Researcher: The design is an antibody Fv against a cupin domain-containing protein.

Target: MIIRDLAECPVTDARDGTHLCELLHPSHFSGGVGVRFSLAHAYLEPGEVSYSHRLTGSHEVYYILSGTGVMHIGGETEPVCAGQAVYIPVGAVQYIENTGVERLIFLAIVDPMWVADGDERVG

Starting design: VH: QVQLVQSGAEVKKPGASVKVSCKAFGYTFTFYSIHWVRQAPGQGLEWVGWIFPAVALTNYAQKFQGRVTMTRDTSISTAYMELSRLRSDDTAVYYCARADPFYGSLDIWGQGTMVTVSS VL: DIQMTQSPSSVSASVGDRVTIACRASESIDNELNWYQQRPGKAPQLLIYAADKLASGVPSRFSGSGSGTDFTLTINSLQPEDFATYYCQQTFGGPRTFGGGTKLEIK

A model of the two together, with the target as the first chain:
Amino acid sequence: MIIRDLAECPVTDARDGTHLCELLHPSHFSGGVGVRFSLAHAYLEPGEVSYSHRLTGSHEVYYILSGTGVMHIGGETEPVCAGQAVYIPVGAVQYIENTGVERLIFLAIVDPMWVADGDERVG
Amino acid sequence: QVQLVQSGAEVKKPGASVKVSCKAFGYTFTFYSIHWVRQAPGQGLEWVGWIFPAVALTNYAQKFQGRVTMTRDTSISTAYMELSRLRSDDTAVYYCARADPFYGSLDIWGQGTMVTVSS
Amino acid sequence: DIQMTQSPSSVSASVGDRVTIACRASESIDNELNWYQQRPGKAPQLLIYAADKLASGVPSRFSGSGSGTDFTLTINSLQPEDFATYYCQQTFGGPRTFGGGTKLEIK
Repeated sequence: MIIRDLAECPVTDARDGTHLCELLHPSHFSGGVGVRFSLAHAYLEPGEVSYSHRLTGSHEVYYILSGTGVMHIGGETEPVCAGQAVYIPVGAVQYIENTGVERLIFLAIVDPMWVADGDERVG
Repeated sequence: QVQLVQSGAEVKKPGASVKVSCKAFGYTFTFYSIHWVRQAPGQGLEWVGWIFPAVALTNYAQKFQGRVTMTRDTSISTAYMELSRLRSDDTAVYYCARADPFYGSLDIWGQGTMVTVSS
Repeated sequence: DIQMTQSPSSVSASVGDRVTIACRASESIDNELNWYQQRPGKAPQLLIYAADKLASGVPSRFSGSGSGTDFTLTINSLQPEDFATYYCQQTFGGPRTFGGGTKLEIK
């Protein structure tokens, strides 16, 4: 049985400038995790904006756990809030803003799993 | 043992193609990108491109666009690089290397494959 | 493409010396800079990743520093096995460009 506890997950800055920890990634649990996707817990402080980037070979889903923000995908812009899932197509340029007064907290699901070579900053 | 083992040296004439293989051992092949890097005699390292085996996603250096094709066979954990319309200045050692999925660092290298292009 | 410039192109040094090798990126690459060692006739080996993190099995006499555009590899107290060519590589941009290399020779 594999259980990943957020309290034991080191927070780092992602390439896109979000503060995240990786809860599950198939490349880091050899012999124990057979899924093809990765799962990270991410957040932005009030007023923060992630860098524009794209995943060249993976789909991405944000599931908003808490807070409010604005999602930008390929020139489209929509407000987001807790309880919403956001689908980001392969290759789409995207960034997210925390427009609220509390942390914007979300899960990032990347399928197939996130790899550095497939994550490109744009601009 | 985590390792990459490449196919043997090739001698080719100008205009021909070469296909170099890179077999992975000791890790889950589909979880890591494979990069190809070449080195002409007495010269530095030159990045050719990468393949991510899970979905056969590729990215090539502009210089090689239209001449290089990277493929893989996941059933035998093997990556391939094919370079077509060879020229004498393609004479080099061709390395495959595994990239760390977080940092993109090339942490395991194959032994290299010498490709000689001469008339 | 992001250009990587290494200096010097070669350096002569003695066992026990401290050597510093520079690498400059044509634009900011944050900390996405790796260092490789290549001994004559061998494949390259990873030394440093993420600008300052030692790869597994690399002796502590190697260290990396820098961020943005200017990066440094330092070797404290050279050993005989350290005479090799050193390459930097950026992983920030699409093409994963290498520096031109620095050859470290015994004096």

How does the antibody sit on the target?

Modeller: Each complex is a computed model, and each binding outcome is predicted from those models rather than measured. Numbering is sequential along each chain.

Heavy Ser33, His35 and Trp50 and light Arg96 gather around target Asp117. Heavy Phe52, Val55 and Leu57 cover the target loops around Gly57 and Pro112, while heavy Phe31 lies against target Pro26, Ser27 and Met113. In CDR-H3, Pro101 makes a backbone hydrogen bond with target Ala116, and Phe102 rests on target Glu22, His28 and Trp114. Light Asp30 and Glu32 form salt bridges with target Arg121 and Arg15, respectively.

Researcher: What does heavy Phe52→Trp, in CDR-H2, do?

Modeller: Predicted affinity is higher, and this becomes the current lead. Phenylalanine touches target Met113 and Val115, whereas tryptophan spans Gly57, Pro112 and Val115. The larger ring probably bridges the two target loops better, outweighing some contacts that heavy His35 and light Arg96 lose with target Asp117.

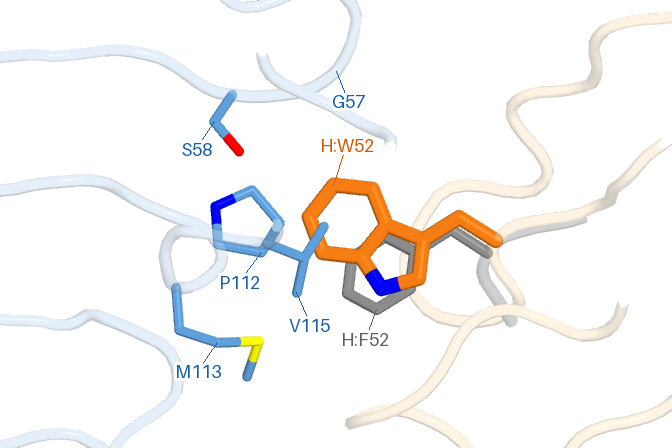
Heavy Phe52→Trp, with the old side chain gray, the new one orange, and target residues including Gly57, Pro112 and Val115 blue. Each close-up shows one of several predicted models, with close polar atoms joined by dashes; the text goes by what most predictions agree on, which may be fewer bonds.

Researcher: And heavy Phe31→Tyr, in CDR-H1?

Modeller: The predicted effect is neutral, so the lead stays. Both rings lie against target Pro26, Ser27 and Met113, and the added hydroxyl finds no evident partner.

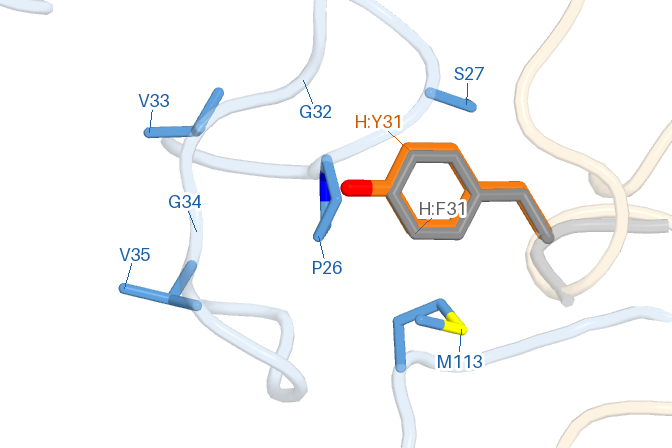
Heavy Phe31→Tyr beside target Pro26, Ser27 and Met113.

Researcher: What about heavy Ala54→Ile, in CDR-H2?

Modeller: This replacement is predicted to boost binding and joins the lead. Alanine has no steady contact, but isoleucine reaches target Arg36 and Pro112. Its branched hydrocarbon plausibly buries surface that a methyl group cannot reach.

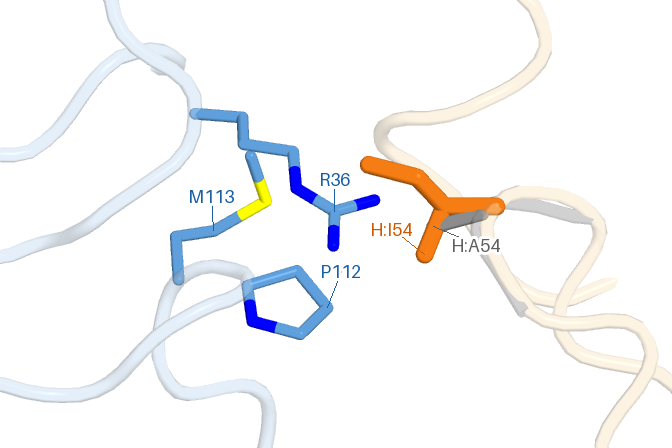
Heavy Ala54→Ile with target Arg36, Pro112 and Met113.

Researcher: How does light Arg96→Lys, in CDR-L3, fare?

Modeller: Predicted affinity is about the same, and arginine stays. Lysine loses the salt bridge to target Asp117 and still sits near the like-charged target Arg15. The contacts do not explain why that loss is tolerated.

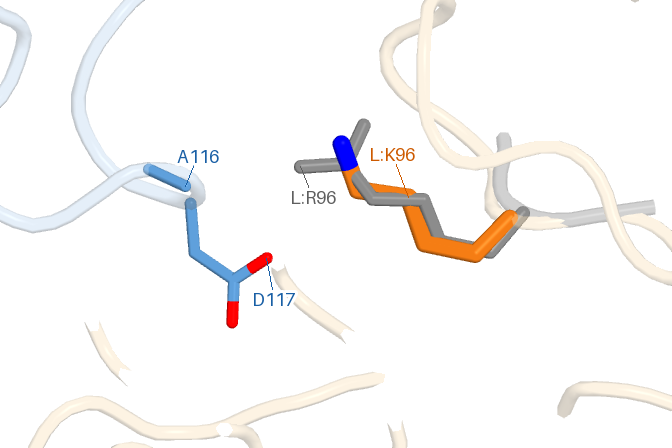
Light Arg96→Lys near target Ala116 and Asp117.

Researcher: And light Phe92→Leu, in the same loop?

Modeller: It makes little predicted difference and is not kept. Phenylalanine leans on target Arg121 and leucine on target Arg15, so one contact may simply stand in for the other.

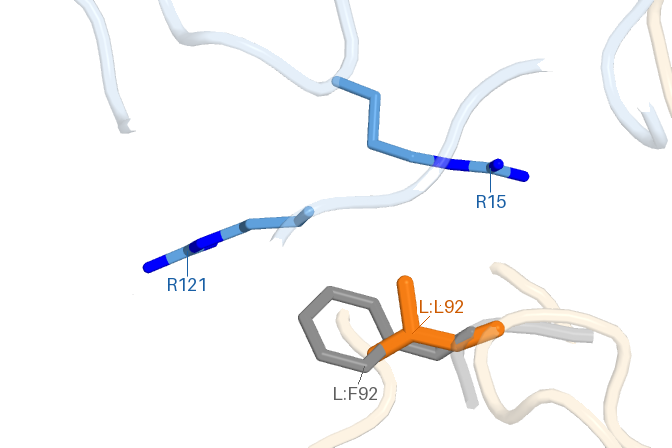
Light Phe92→Leu with target Arg15 and Arg121.

Researcher: What happens with heavy Trp52→Asn?

Modeller: The predicted effect is strongly negative, so tryptophan remains. The variant cannot be placed reliably on the target, leaving its contacts unknown. A small polar amide presumably cannot replace a broad ring lying across target Gly57, Pro112 and Val115.

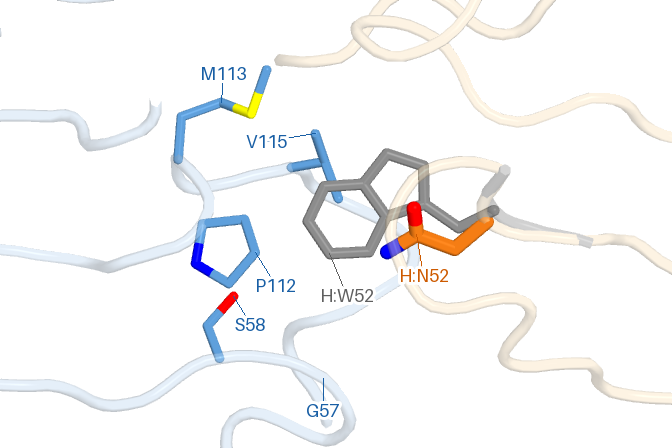
Heavy Trp52→Asn with target Gly57, Pro112 and Val115.

Researcher: This round combines heavy Phe31→Tyr + heavy Ser33→Thr, both in CDR-H1. What follows?

Modeller: Predicted affinity is higher, and both enter the current lead. Tyrosine keeps the contacts of phenylalanine, and threonine, like serine, touches and hydrogen-bonds to target Asp117. Since tyrosine alone is neutral on an earlier lead, threonine is the likelier contributor, though the two may cooperate. Its extra methyl might steady the hydroxyl, but the unchanged contacts do not settle that.

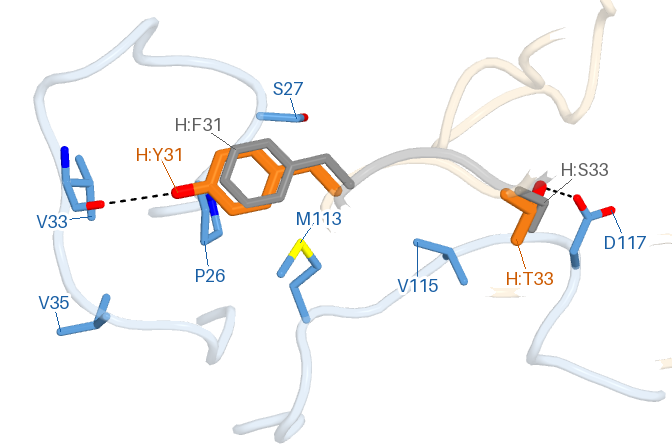
Heavy Phe31→Tyr + heavy Ser33→Thr with target Pro26, Ser27, Met113 and Asp117.

Researcher: What about heavy Phe102→Lys, in CDR-H3?

Modeller: Predicted binding holds roughly level, and the lead is unchanged. Phenylalanine nestles against target Glu22, His25, His28 and Trp114, while lysine only grazes Thr12, Trp114 and Ala116. The ring appears less important than its contacts suggest, for no clear reason.

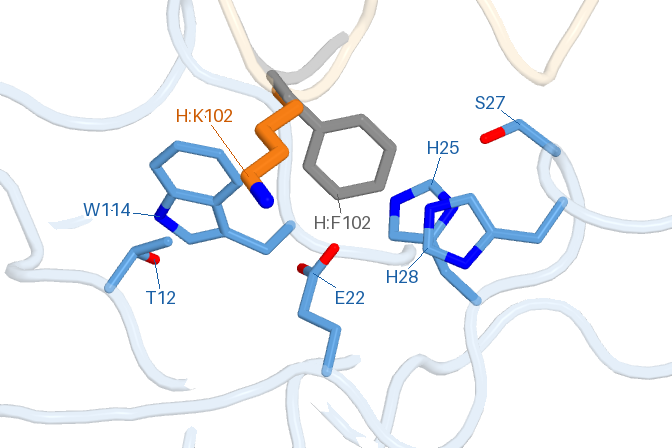
Heavy Phe102→Lys among target Thr12, Glu22, His25, His28 and Trp114.

Researcher: And heavy Thr33→Ala?

Modeller: Predicted affinity is far lower, so threonine stays. Alanine still touches target Asp117 but cannot hydrogen-bond to it. Serine and threonine both can, which suggests that this carboxylate needs a hydroxyl partner here.

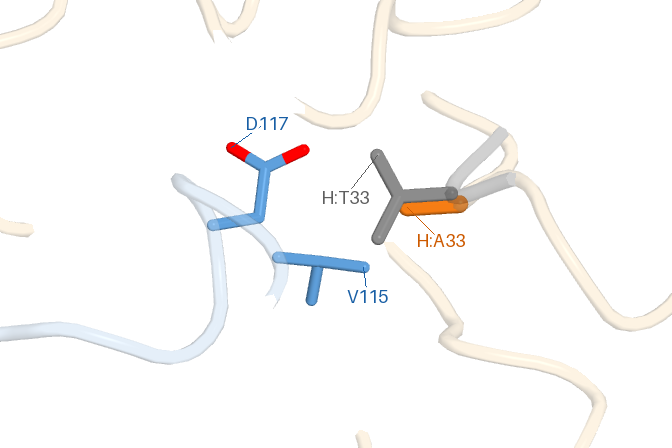
Heavy Thr33→Ala beside target Val115 and Asp117.

Researcher: How does heavy Trp50→Lys + heavy Phe102→Arg compare?

Modeller: The pair is predicted to diminish binding and is dropped. In CDR-H2, lysine keeps tryptophan's contact with target Asp117, adding a salt bridge and a hydrogen bond to its backbone. Arginine trades the phenyl ring's contacts for a hydrogen bond to target Thr12. The new polar bonds may not repay the loss of two aromatic surfaces, but neither replacement can be blamed alone.

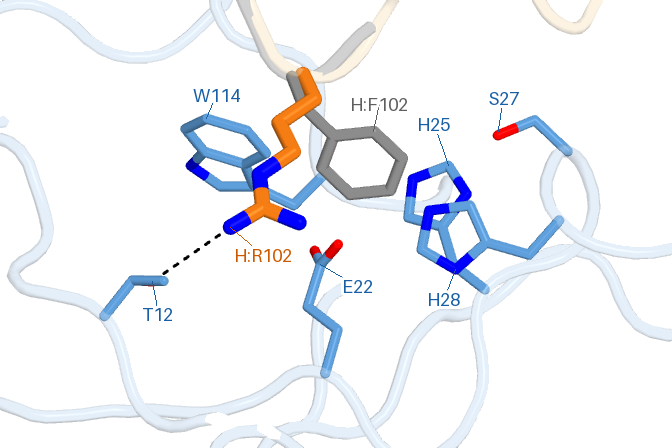
Heavy Phe102→Arg with target Thr12, Glu22, His28 and Trp114.

Researcher: What about heavy Tyr31→Leu + heavy Leu57→Val?

Modeller: Together their predicted effect is neutral, and neither is kept. Leucine at heavy 31 preserves the contacts with target Pro26, Ser27 and Met113, so a ring seems optional there. At heavy 57 in CDR-H2, leucine rests on target Thr56, while the shorter valine just brushes Thr56 and Gly57.

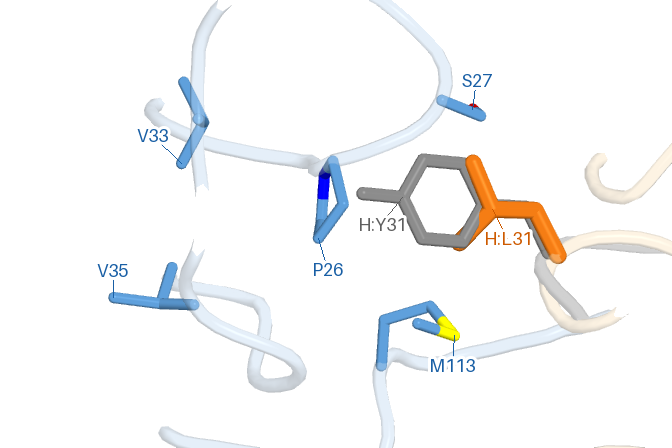
Heavy Tyr31→Leu beside target Pro26, Ser27 and Met113.

Researcher: And heavy Leu57→Asn + light Glu32→Gln?

Modeller: Predicted affinity hardly moves, so the lead stands. Asparagine only skims target Thr56 and Gly57. In CDR-L1, glutamine turns the salt bridge with target Arg15 into a hydrogen bond, suggesting that an uncharged partner can serve there.

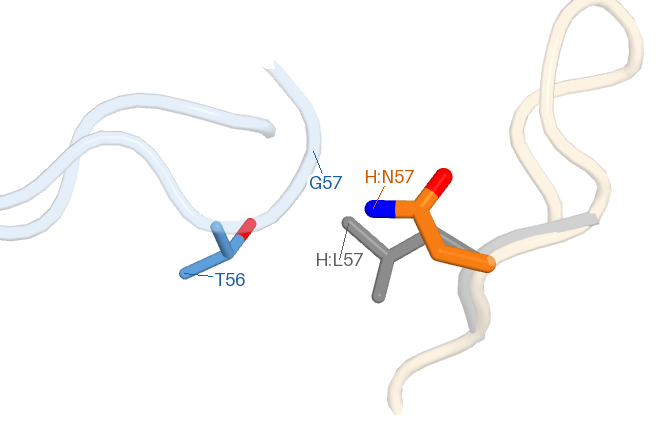
Heavy Leu57→Asn near target Thr56 and Gly57.

Researcher: What does light Phe92→Trp do?

Modeller: It leaves predicted affinity much the same and is not carried forward. Tryptophan keeps the contact with target Arg121 and adds a backbone hydrogen bond, while light Glu32 gains a salt bridge to that arginine. Competition from water might limit what those bonds are worth.

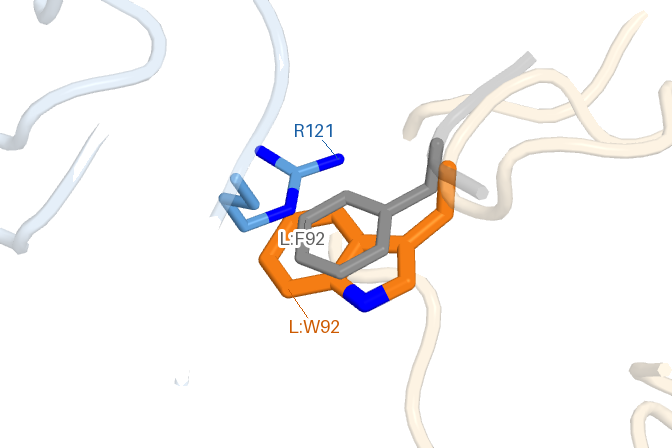
Light Phe92→Trp beside target Arg121.

Researcher: And heavy Trp52→Leu?

Modeller: The predicted effect is negative, and tryptophan stays. In the current lead it covers target Gly57, Pro112, Met113 and Val115, whereas leucine reaches only Val115. Taken with phenylalanine and asparagine, this suggests that the site rewards breadth as well as hydrophobicity.

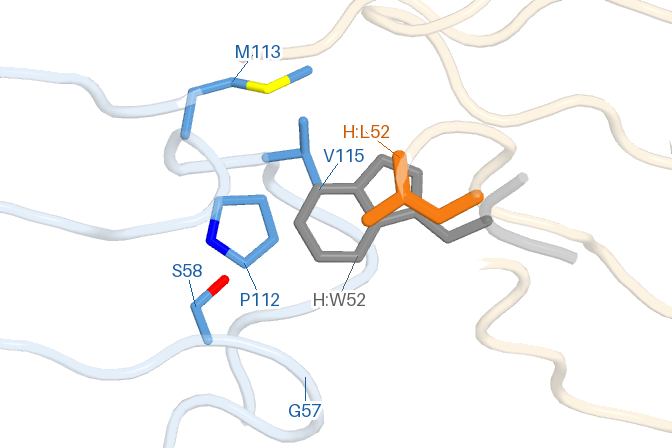
Heavy Trp52→Leu with target Gly57, Pro112, Met113 and Val115.

Researcher: How does heavy Thr33→Arg fare?

Modeller: It is predicted to diminish binding sharply and is set aside. No dependable binding arrangement emerges to compare with threonine's hydrogen bond to target Asp117. Arginine has the complementary charge but is probably too bulky for this position.

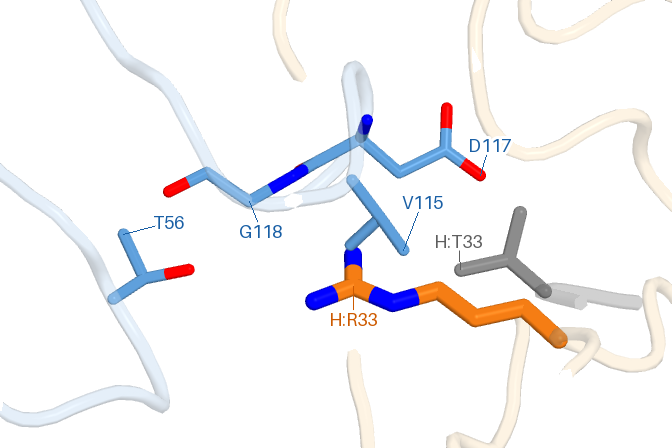
Heavy Thr33→Arg with target Thr56, Val115 and Asp117.

Researcher: What comes of heavy His35→Lys + heavy Phe102→Lys?

Modeller: Predicted affinity is lower, and the lead holds. At heavy 35 in CDR-H1, a hydrogen bond to target Asp117 becomes a salt bridge, while heavy Lys102 again makes only glancing contacts. That second replacement is neutral alone on this lead, which points to heavy Lys35, by itself or in combination. Burying a flexible, charged side chain may cost more than the bridge returns.

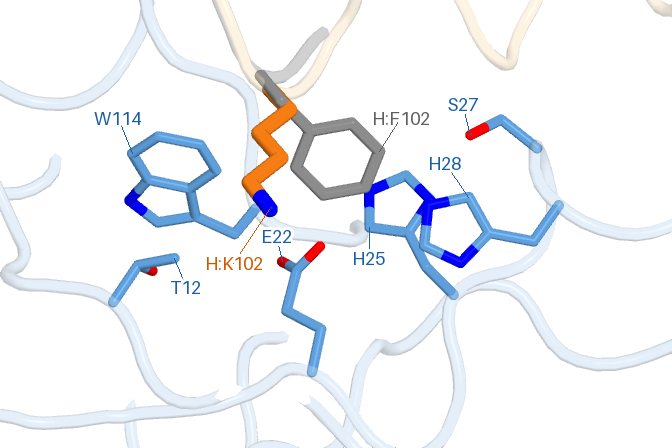
Heavy Phe102→Lys with target Thr12, Glu22, His28 and Trp114.

Researcher: And heavy Tyr31→Glu?

Modeller: Its predicted effect is negative, so tyrosine remains. Glutamate still touches target Pro26 and Met113, and now hydrogen-bonds to Ser27. Phenylalanine, tyrosine and leucine are all tolerated here, so this largely nonpolar patch probably suits a carboxylate poorly.

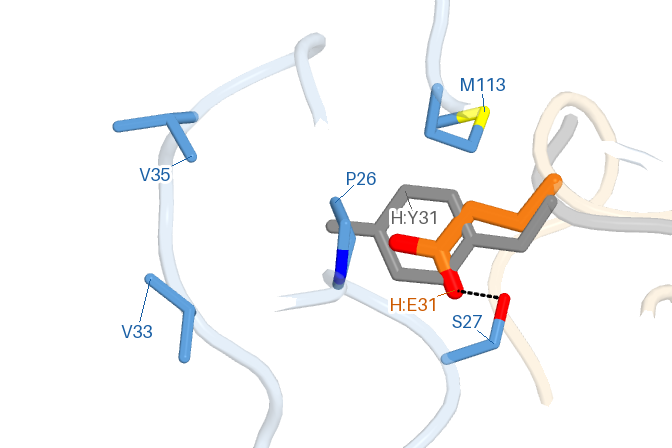
Heavy Tyr31→Glu beside target Pro26, Ser27 and Met113.

Researcher: Which design ranks highest overall?

Modeller: The one carrying heavy Phe31→Tyr + heavy Ser33→Thr + heavy Phe52→Trp + heavy Ala54→Ile. Its predicted affinity is far higher than the starting design's, and its interface is modelled with confidence.

Final design: VH: QVQLVQSGAEVKKPGASVKVSCKAFGYTFTYYTIHWVRQAPGQGLEWVGWIWPIVALTNYAQKFQGRVTMTRDTSISTAYMELSRLRSDDTAVYYCARADPFYGSLDIWGQGTMVTVSS VL: DIQMTQSPSSVSASVGDRVTIACRASESIDNELNWYQQRPGKAPQLLIYAADKLASGVPSRFSGSGSGTDFTLTINSLQPEDFATYYCQQTFGGPRTFGGGTKLEIK

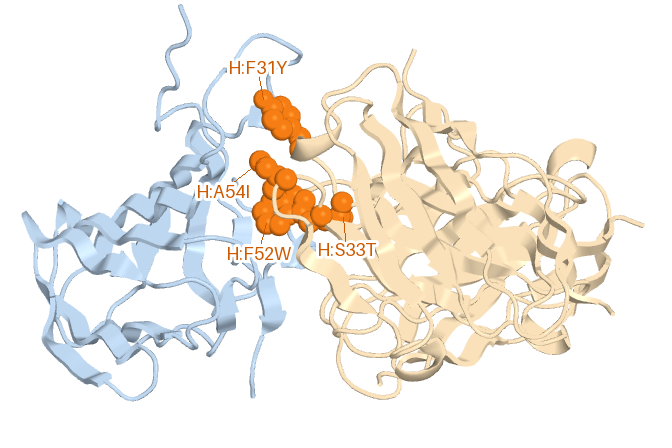
The whole final complex, with the target pale blue, the binder pale orange, and side chains that differ from the start as orange spheres.

Researcher: What does this target want from a binder?

Modeller: The predictions favor a small hydroxyl side chain at heavy 33, probably best threonine, bonded to target Asp117, with heavy His35 and Trp50 kept alongside. They also favor broad nonpolar cover around target Pro112 and Val115, from tryptophan at heavy 52 and isoleucine at heavy 54, and an aromatic or aliphatic side chain at heavy 31. Heavy 57 and 102 and light 32, 92 and 96 appear more tolerant.

They disfavor shrinking heavy 52, putting alanine or arginine at heavy 33, and making heavy 31 acidic. Adding positive charge around target Asp117 also looks unpromising, since every variant that does so has lower predicted affinity, even when a new salt bridge forms.